# Helix by helix: a minibinder for aminoglycoside phosphotransferase

A tryptophan, with its broad indole ring, lies near the start of the target chain, an aminoglycoside phosphotransferase from Actinomycetes. The mostly helical site also includes a second tryptophan, a run of alanines and glycines, and acidic side chains.

Target sequence: MNSVEEDCFAWALLEAAGSFLDDCANSWLCAKLGAGEAQAVIRDLLAGFASSGVALPTALAASLWSWANGFKGSDEESRIRDIVARVQLVVGDRLTGDADGEIGRPER

Starting minibinder, 75 residues: SPMAEEFKALLEEVKGVTDEQVAFRIVYRLLELYKEMLRRARSEEEYREARRLSEEIRRIVKPVYERVRAARARQ

Predicted complex (target, then binder):
Amino acid sequence: MNSVEEDCFAWALLEAAGSFLDDCANSWLCAKLGAGEAQAVIRDLLAGFASSGVALPTALAASLWSWANGFKGSDEESRIRDIVARVQLVVGDRLTGDADGEIGRPER
Amino acid sequence: SPMAEEFKALLEEVKGVTDEQVAFRIVYRLLELYKEMLRRARSEEEYREARRLSEEIRRIVKPVYERVRAARARQ
């Protein structure tokens, strides 16, 4: 994922996070993104989705996979994989399923 | 273009702002404009112009962000 795509992904996550971010947290992350720290913003937002239990919109799943794949072979890979594993795509939609929260699987 | 003019005006406005909430709302609008300019780009020249504007965002916003970050670390 290039830096333009990363900025767009961070922005989309910020918009989707409106249900669990208060105005101060939103403003702070927006400033962080404007300062060029898109990766940190993405990590913070994904952690927020994971801790809040708010499902990531399914429209963002491909972007999440593309972003996470950029860390394969890096020192960050394990940390990024753990964060992504805790993110839910659809809350309760796959209660009888088993793939809920499994981000980055190729069949998606 | 109208979006480029709004962008430049907001960049100048954010330089003079001392209230962090006001500054961050301006940054939000700057990022909205940047995203839309990228989406509308049809040529390599237009894409490169949008990239230059994103570098302007970083150059001007980063000192504001770092000032607020440092102030929060002292508290």
């Amino acid at each position: 994922m290039n830096s333009v795509e990363e900025d767009c992904f961070a922005w989309a996550l910020l918009e989707a996070a409106g249900s669990f971010l208060d105005d101060c947290a939103n403003s702070w992350l927006c400033a962080k993104l404007g300062a060029g720290e898109a990766q940190a913003v993405i990590r913070d937002l994904l952690a927020g989705f994971a801790s809040s239990g708010v499902a990531l919109p399914t429209a963002l799943a491909a972007s999440l996979w593309s972003w996470a794949n950029g860390f394969k072979g890096s020192d960050e890979e394990s940390r990024i994989r753990d964060i992504v594993a805790r993110v839910q795509l659809v809350v309760g939609d796959r209660l009888t399923g088993d793939a809920d929260g499994e981000i980055g699987r190729p069949e998606r | 273009s109208p979006m480029a003019e709004e962008f430049k005006a907001l960049l100048e406005e954010v330089k003079g702002v001392t209230d962090e909430q006001v500054a961050f709302r301006i940054v939000y609008r700057l990022l909205e404009l940047y995203k839309e300019m990228l989406r509308r780009a049809r040529s390599e020249e237009e894409y490169r112009e949008a990239r230059r504007l994103s570098e302007e965002i970083r150059r001007i916003v980063k000192p504001v962000y770092e000032r607020v970050r440092a102030a929060r670390a002292r508290q």

All structures and binding changes here are computed from predicted interfaces, and none is measured. Every mutation is in the binder. Each mutant is built on and compared with the working design, the best so far, and is carried forward only if it ranks higher.

## 1. E32W

E32 lies on helix 2, and its contacts are unknown because the starting design cannot be placed reliably on the target. What does E32W do?

Predicted affinity is far higher, and this mutant becomes the working design. W32 rests against target W11, probably offering a nonpolar surface that glutamate cannot.

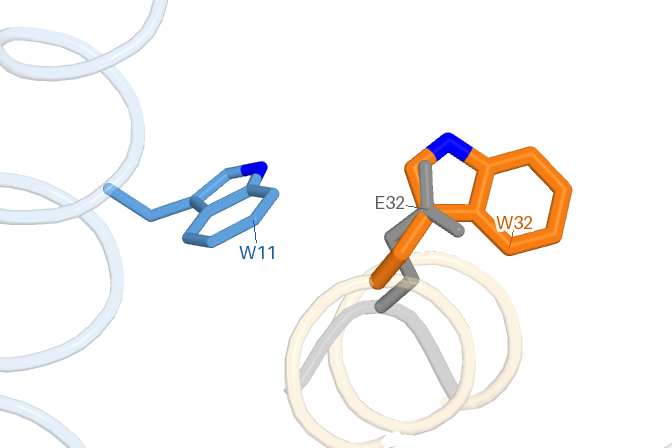
E32W beside target W11, with the old side chain gray, the new one orange and the target blue. These views use one predicted model apiece and draw its polar contacts as dashes; the discussion ignores those that don't recur across predictions.

## 2. K35R and K62R

K35 on helix 2 touches target W11, and K62 on helix 3 touches target A35. What if both become arginine?

Predicted binding is essentially unchanged, so the lysines stay. R35 still touches W11 and forms a salt bridge with target E15. R62 pairs with target E37 and hydrogen-bonds to the A35 backbone. These polar contacts may only repay the cost of shedding water.

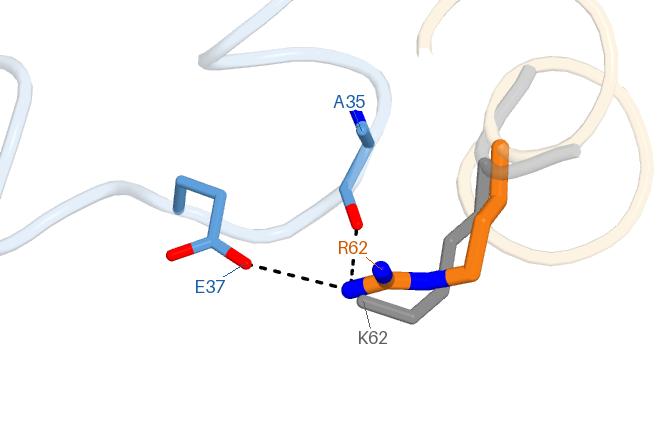
K62R with target A35 and E37.

## 3. R69W

R69 on helix 3 lies against target W28 and forms a salt bridge with target E37. How does R69W fare?

The calculation strongly disfavors it. No reliable binding arrangement emerges, so there are no new contacts to inspect. The position may need a flexible, positively charged side chain.

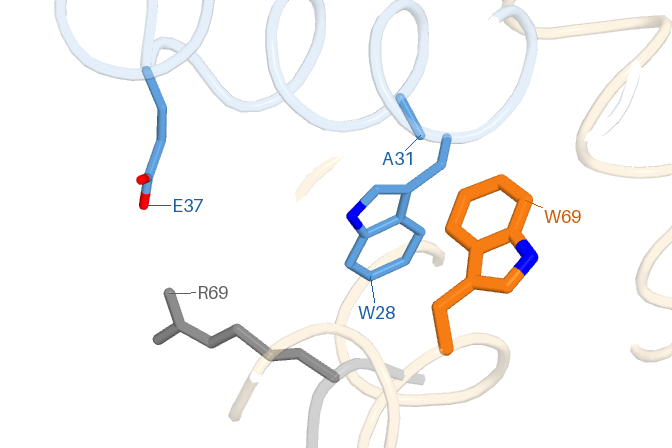
R69W overlaid on the earlier pose, with target W28, A31 and E37.

## 4. Y65F and R69I

Y65 on helix 3 contacts target W28, A31, K32 and A35, while R69 meets target W28 and E37. What follows from Y65F with R69I?

Predicted binding is sharply reduced, and the binder's placement becomes uncertain. Losing the long cationic chain at 69 would fit the previous result, but the missing tyrosine hydroxyl could also contribute.

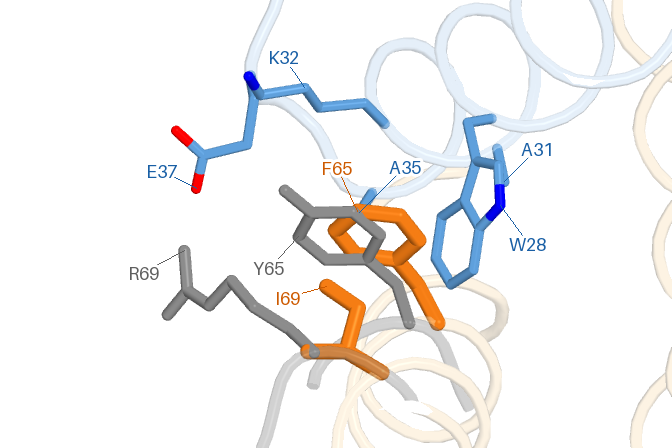
Y65F and R69I with target W28, A31, K32, A35 and E37.

## 5. V61R

V61 on helix 3 sits against target G34 and A35. What happens with arginine here?

V61R is predicted to bind far more weakly, with no dependable pose. These small target residues allow a close approach, probably leaving little room to bury a long, charged side chain.

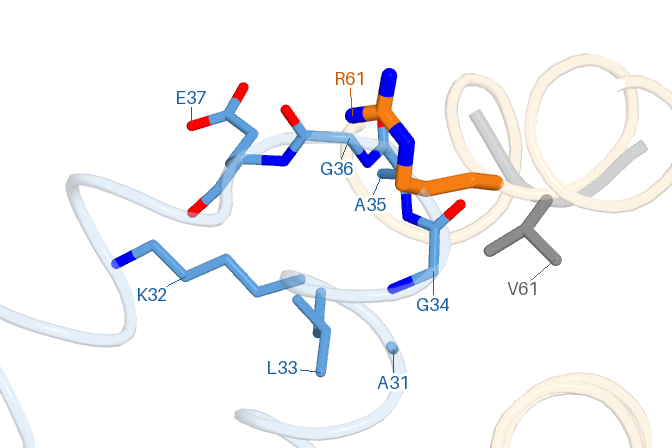
V61R overlaid on the earlier pose, with target A31 through E37.

## 6. K35H

K35 touches target W11, one helical turn from binder W32. What is the effect of K35H?

Predicted binding is greatly improved, and the mutation is kept. H35 contacts target D7, C8 and W11, although binder R58 loses its contact with target G36. A compact ring seems to fit this surface better than lysine or arginine does.

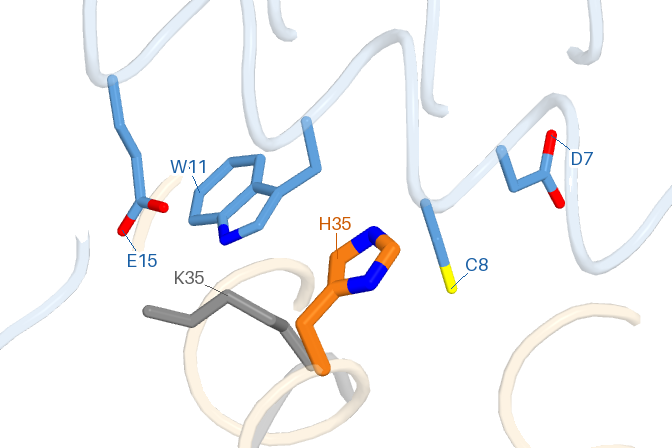
K35H with target D7, C8, W11 and E15.

## 7. R51V and I57R

On helix 3, R51 touches target V4 and I57 touches target G34. How do R51V and I57R perform together?

The mutant is predicted to bind more tightly, and both mutations join the working design. V51 keeps the V4 contact, while R57 lies against G34 and hydrogen-bonds to its backbone. Binder E20, L31 and R58 gain contacts with target W28, L33 and D7, respectively, the last a salt bridge. Binder Y28 loses target C30, and K62 loses target A35. The nonpolar match at 51 or the hydrogen bond at 57 could explain the gain, but neither is tested alone.

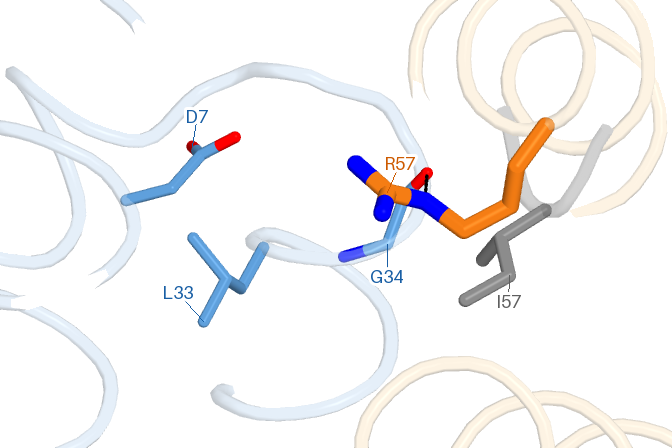
I57R with target D7, L33 and G34.

## 8. Y47L

Y47 on helix 3 only grazes target V4. Does Y47L matter?

It is predicted to be neutral. L47 makes no lasting contact with the target, suggesting a peripheral position.

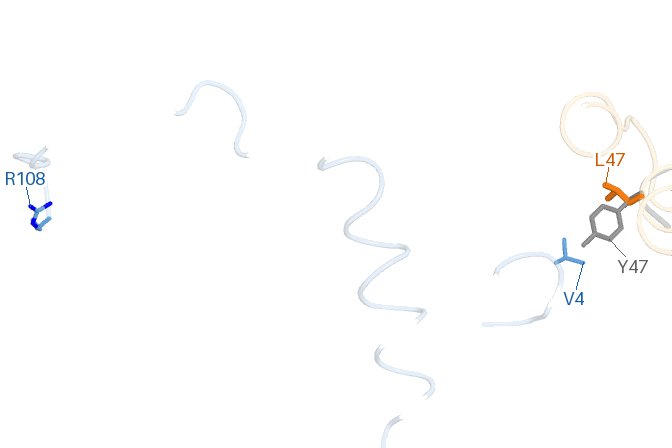
Y47L with target V4 and R108.

## 9. R69K

In the working design, R69 now contacts only target W28. What does lysine do in its place?

Predicted affinity is about the same, and R69 stays. K69 also rests on W28. Unlike tryptophan or isoleucine, lysine preserves a flexible chain with a positive tip, which may explain the tolerance.

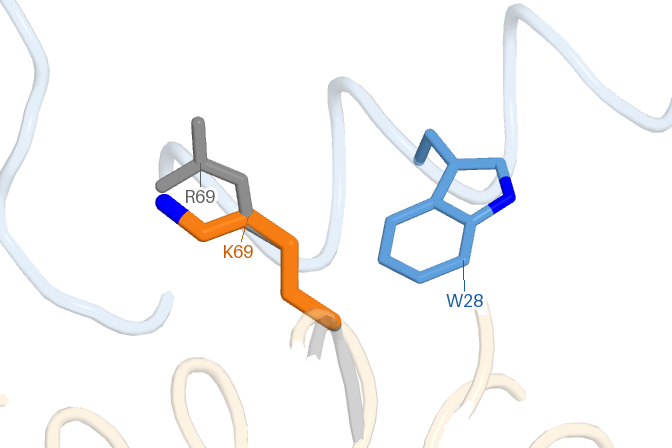
R69K with target W28.

## 10. Y65V

Y65 spans target W28, A31, K32 and A35. What comes of shrinking it to valine?

Predicted binding is effectively unchanged. V65 reaches only the two alanines. Binder R58 gains target A35, R69 replaces K62 in pairing with target E37, and E20 loses target W28. The ring appears dispensable, perhaps because its neighbors compensate.

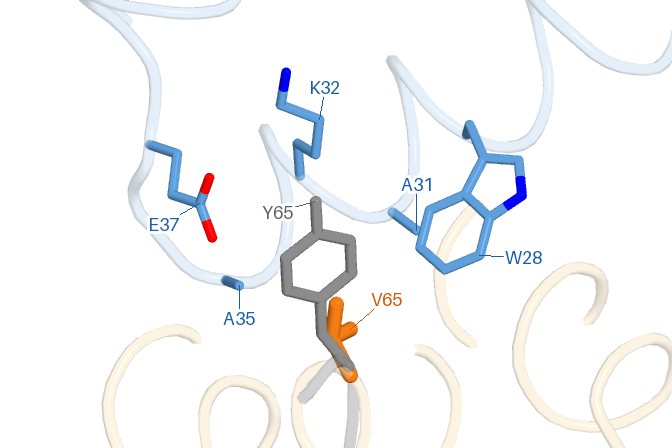
Y65V with target W28, A31, K32, A35 and E37.

## 11. V61L

V61 covers target G34 and A35. How does leucine compare?

The calculation favors neither. L61 touches only G34, which binder L31 no longer reaches. Binder V27 gains target C30, and R57 pairs with target D7. A little extra nonpolar bulk seems acceptable where arginine is not.

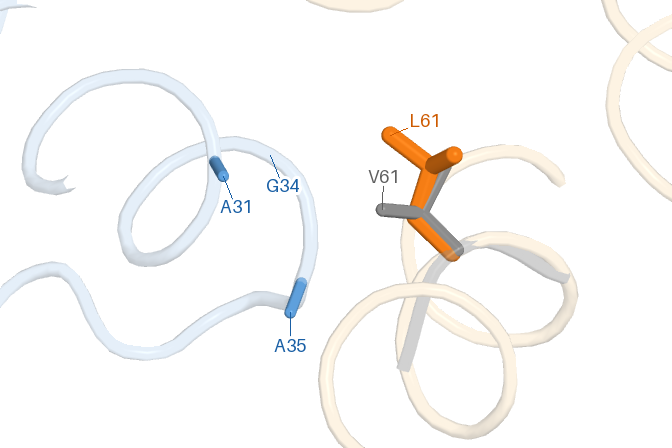
V61L with target A31, G34 and A35.

## 12. K62R and R72F

K62 forms a salt bridge with target E37, and R72, near the end of helix 3, touches target W28. What do K62R and R72F bring?

Together they are predicted to be neutral. Both contacts survive, while binder E20 loses target W28. An aromatic ring apparently serves about as well as arginine at 72.

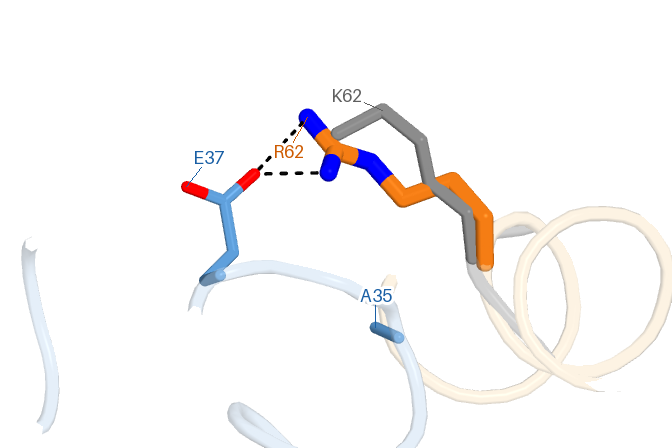
K62R from the double mutant, with target A35 and E37.

## 13. K62R

The working design still pairs K62 with target E37. What does K62R do alone?

Predicted affinity holds steady. R62 keeps the salt bridge and adds packing against E37, suggesting that either positive residue suffices.

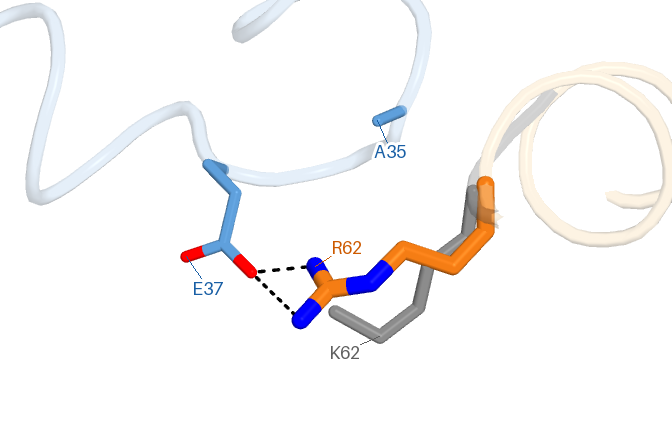
K62R alone, with target A35 and E37.

## 14. V68F

V68 on helix 3 rests against target W28. What if it becomes phenylalanine?

Predicted binding is about the same. F68 merely brushes W28, binder R69 loses that tryptophan, and binder Y28 regains target C30. The larger ring does not appear to find a closer fit.

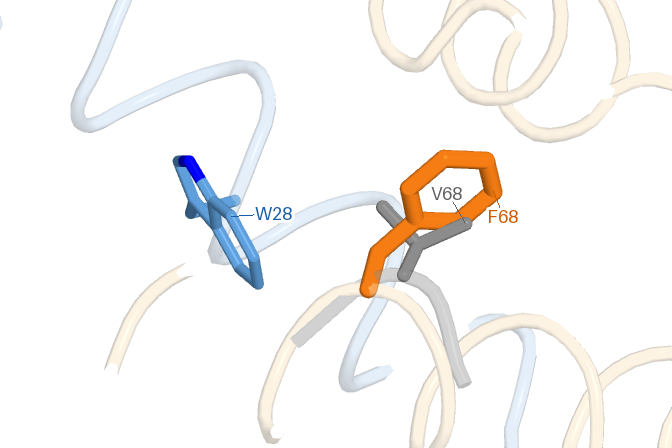
V68F with target W28.

## 15. F7Y and R58K

Binder F7 on helix 1 has no persistent target contact, while R58 pairs with target D7 and touches target G36. How do F7Y and R58K fare?

The pair is predicted to be neutral. Y7 stays off the interface, and K58 keeps both contacts and adds target A35. Conserving the charge probably preserves this position's role.

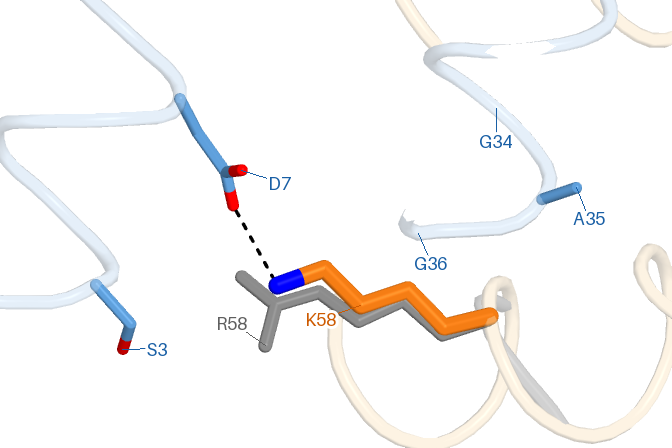
R58K with target S3, D7, G34, A35 and G36.

## 16. R72H

R72 lies against target W28. What changes with histidine?

Predicted affinity is essentially unchanged. H72 touches W28, as arginine and phenylalanine do, so this position seems permissive.

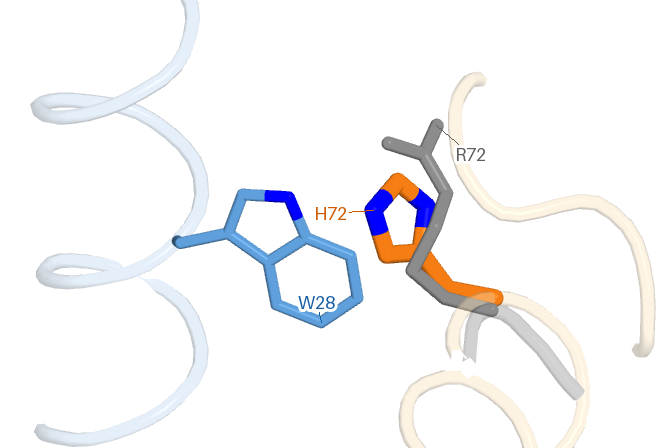
R72H with target W28.

## 17. Y28F and S54N

Binder Y28 on helix 2 contacts target W11, and S54 on helix 3 just reaches target D7. What results from Y28F with S54N?

The calculation shows no clear preference. F28 keeps the W11 contact, and N54 hydrogen-bonds to D7. Binder R57 adds a salt bridge to D7 and a hydrogen bond to the target L33 backbone, while L31 loses target G34. The new polar bonds may simply replace bonds to water.

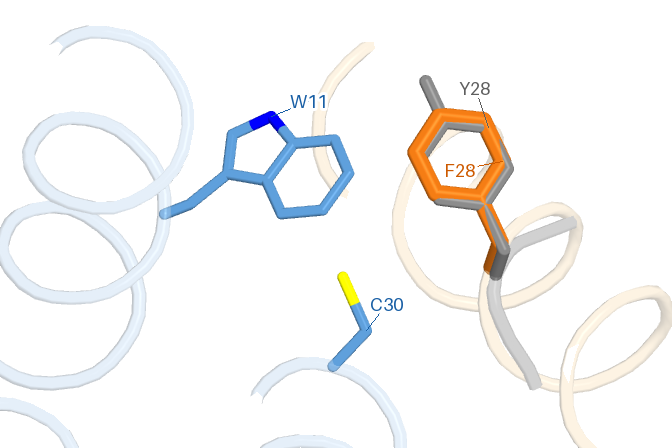
Y28F with target W11 and C30.

## What this target wants from a binder

The best design carries E32W, K35H, R51V and I57R, and its predicted affinity is far higher than that of the start.

Final sequence: SPMAEEFKALLEEVKGVTDEQVAFRIVYRLLWLYHEMLRRARSEEEYREAVRLSEERRRIVKPVYERVRAARARQ

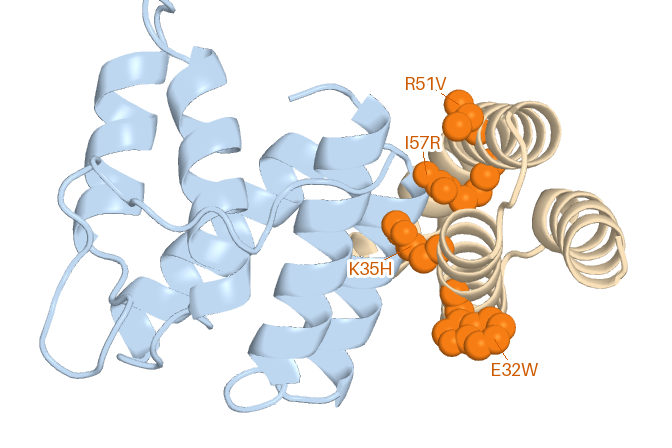
The final complex, with the target pale blue, the binder pale orange and side chains that differ from the start as orange spheres.

The predictions most strongly favor rings on binder helix 2 around target W11: tryptophan at 32 and histidine at 35. Binder Y28 and L31 join this cluster, and F24 reaches target S27, W28 and A31, although positions 24 and 31 are untested.

On helix 3, they favor V51 and R57 taken together, and a modest nonpolar residue at 61 against target G34. Lysine or arginine serves at 58 and 62, opposite target D7 and E37, and at 69 beside target W28. Binder positions 47, 65, 68 and 72 allow some variety.

The calculation disfavors arginine at 61, tryptophan at 69, and Y65F combined with R69I. Extra salt bridges or hydrogen bonds are not by themselves a reason to expect tighter binding.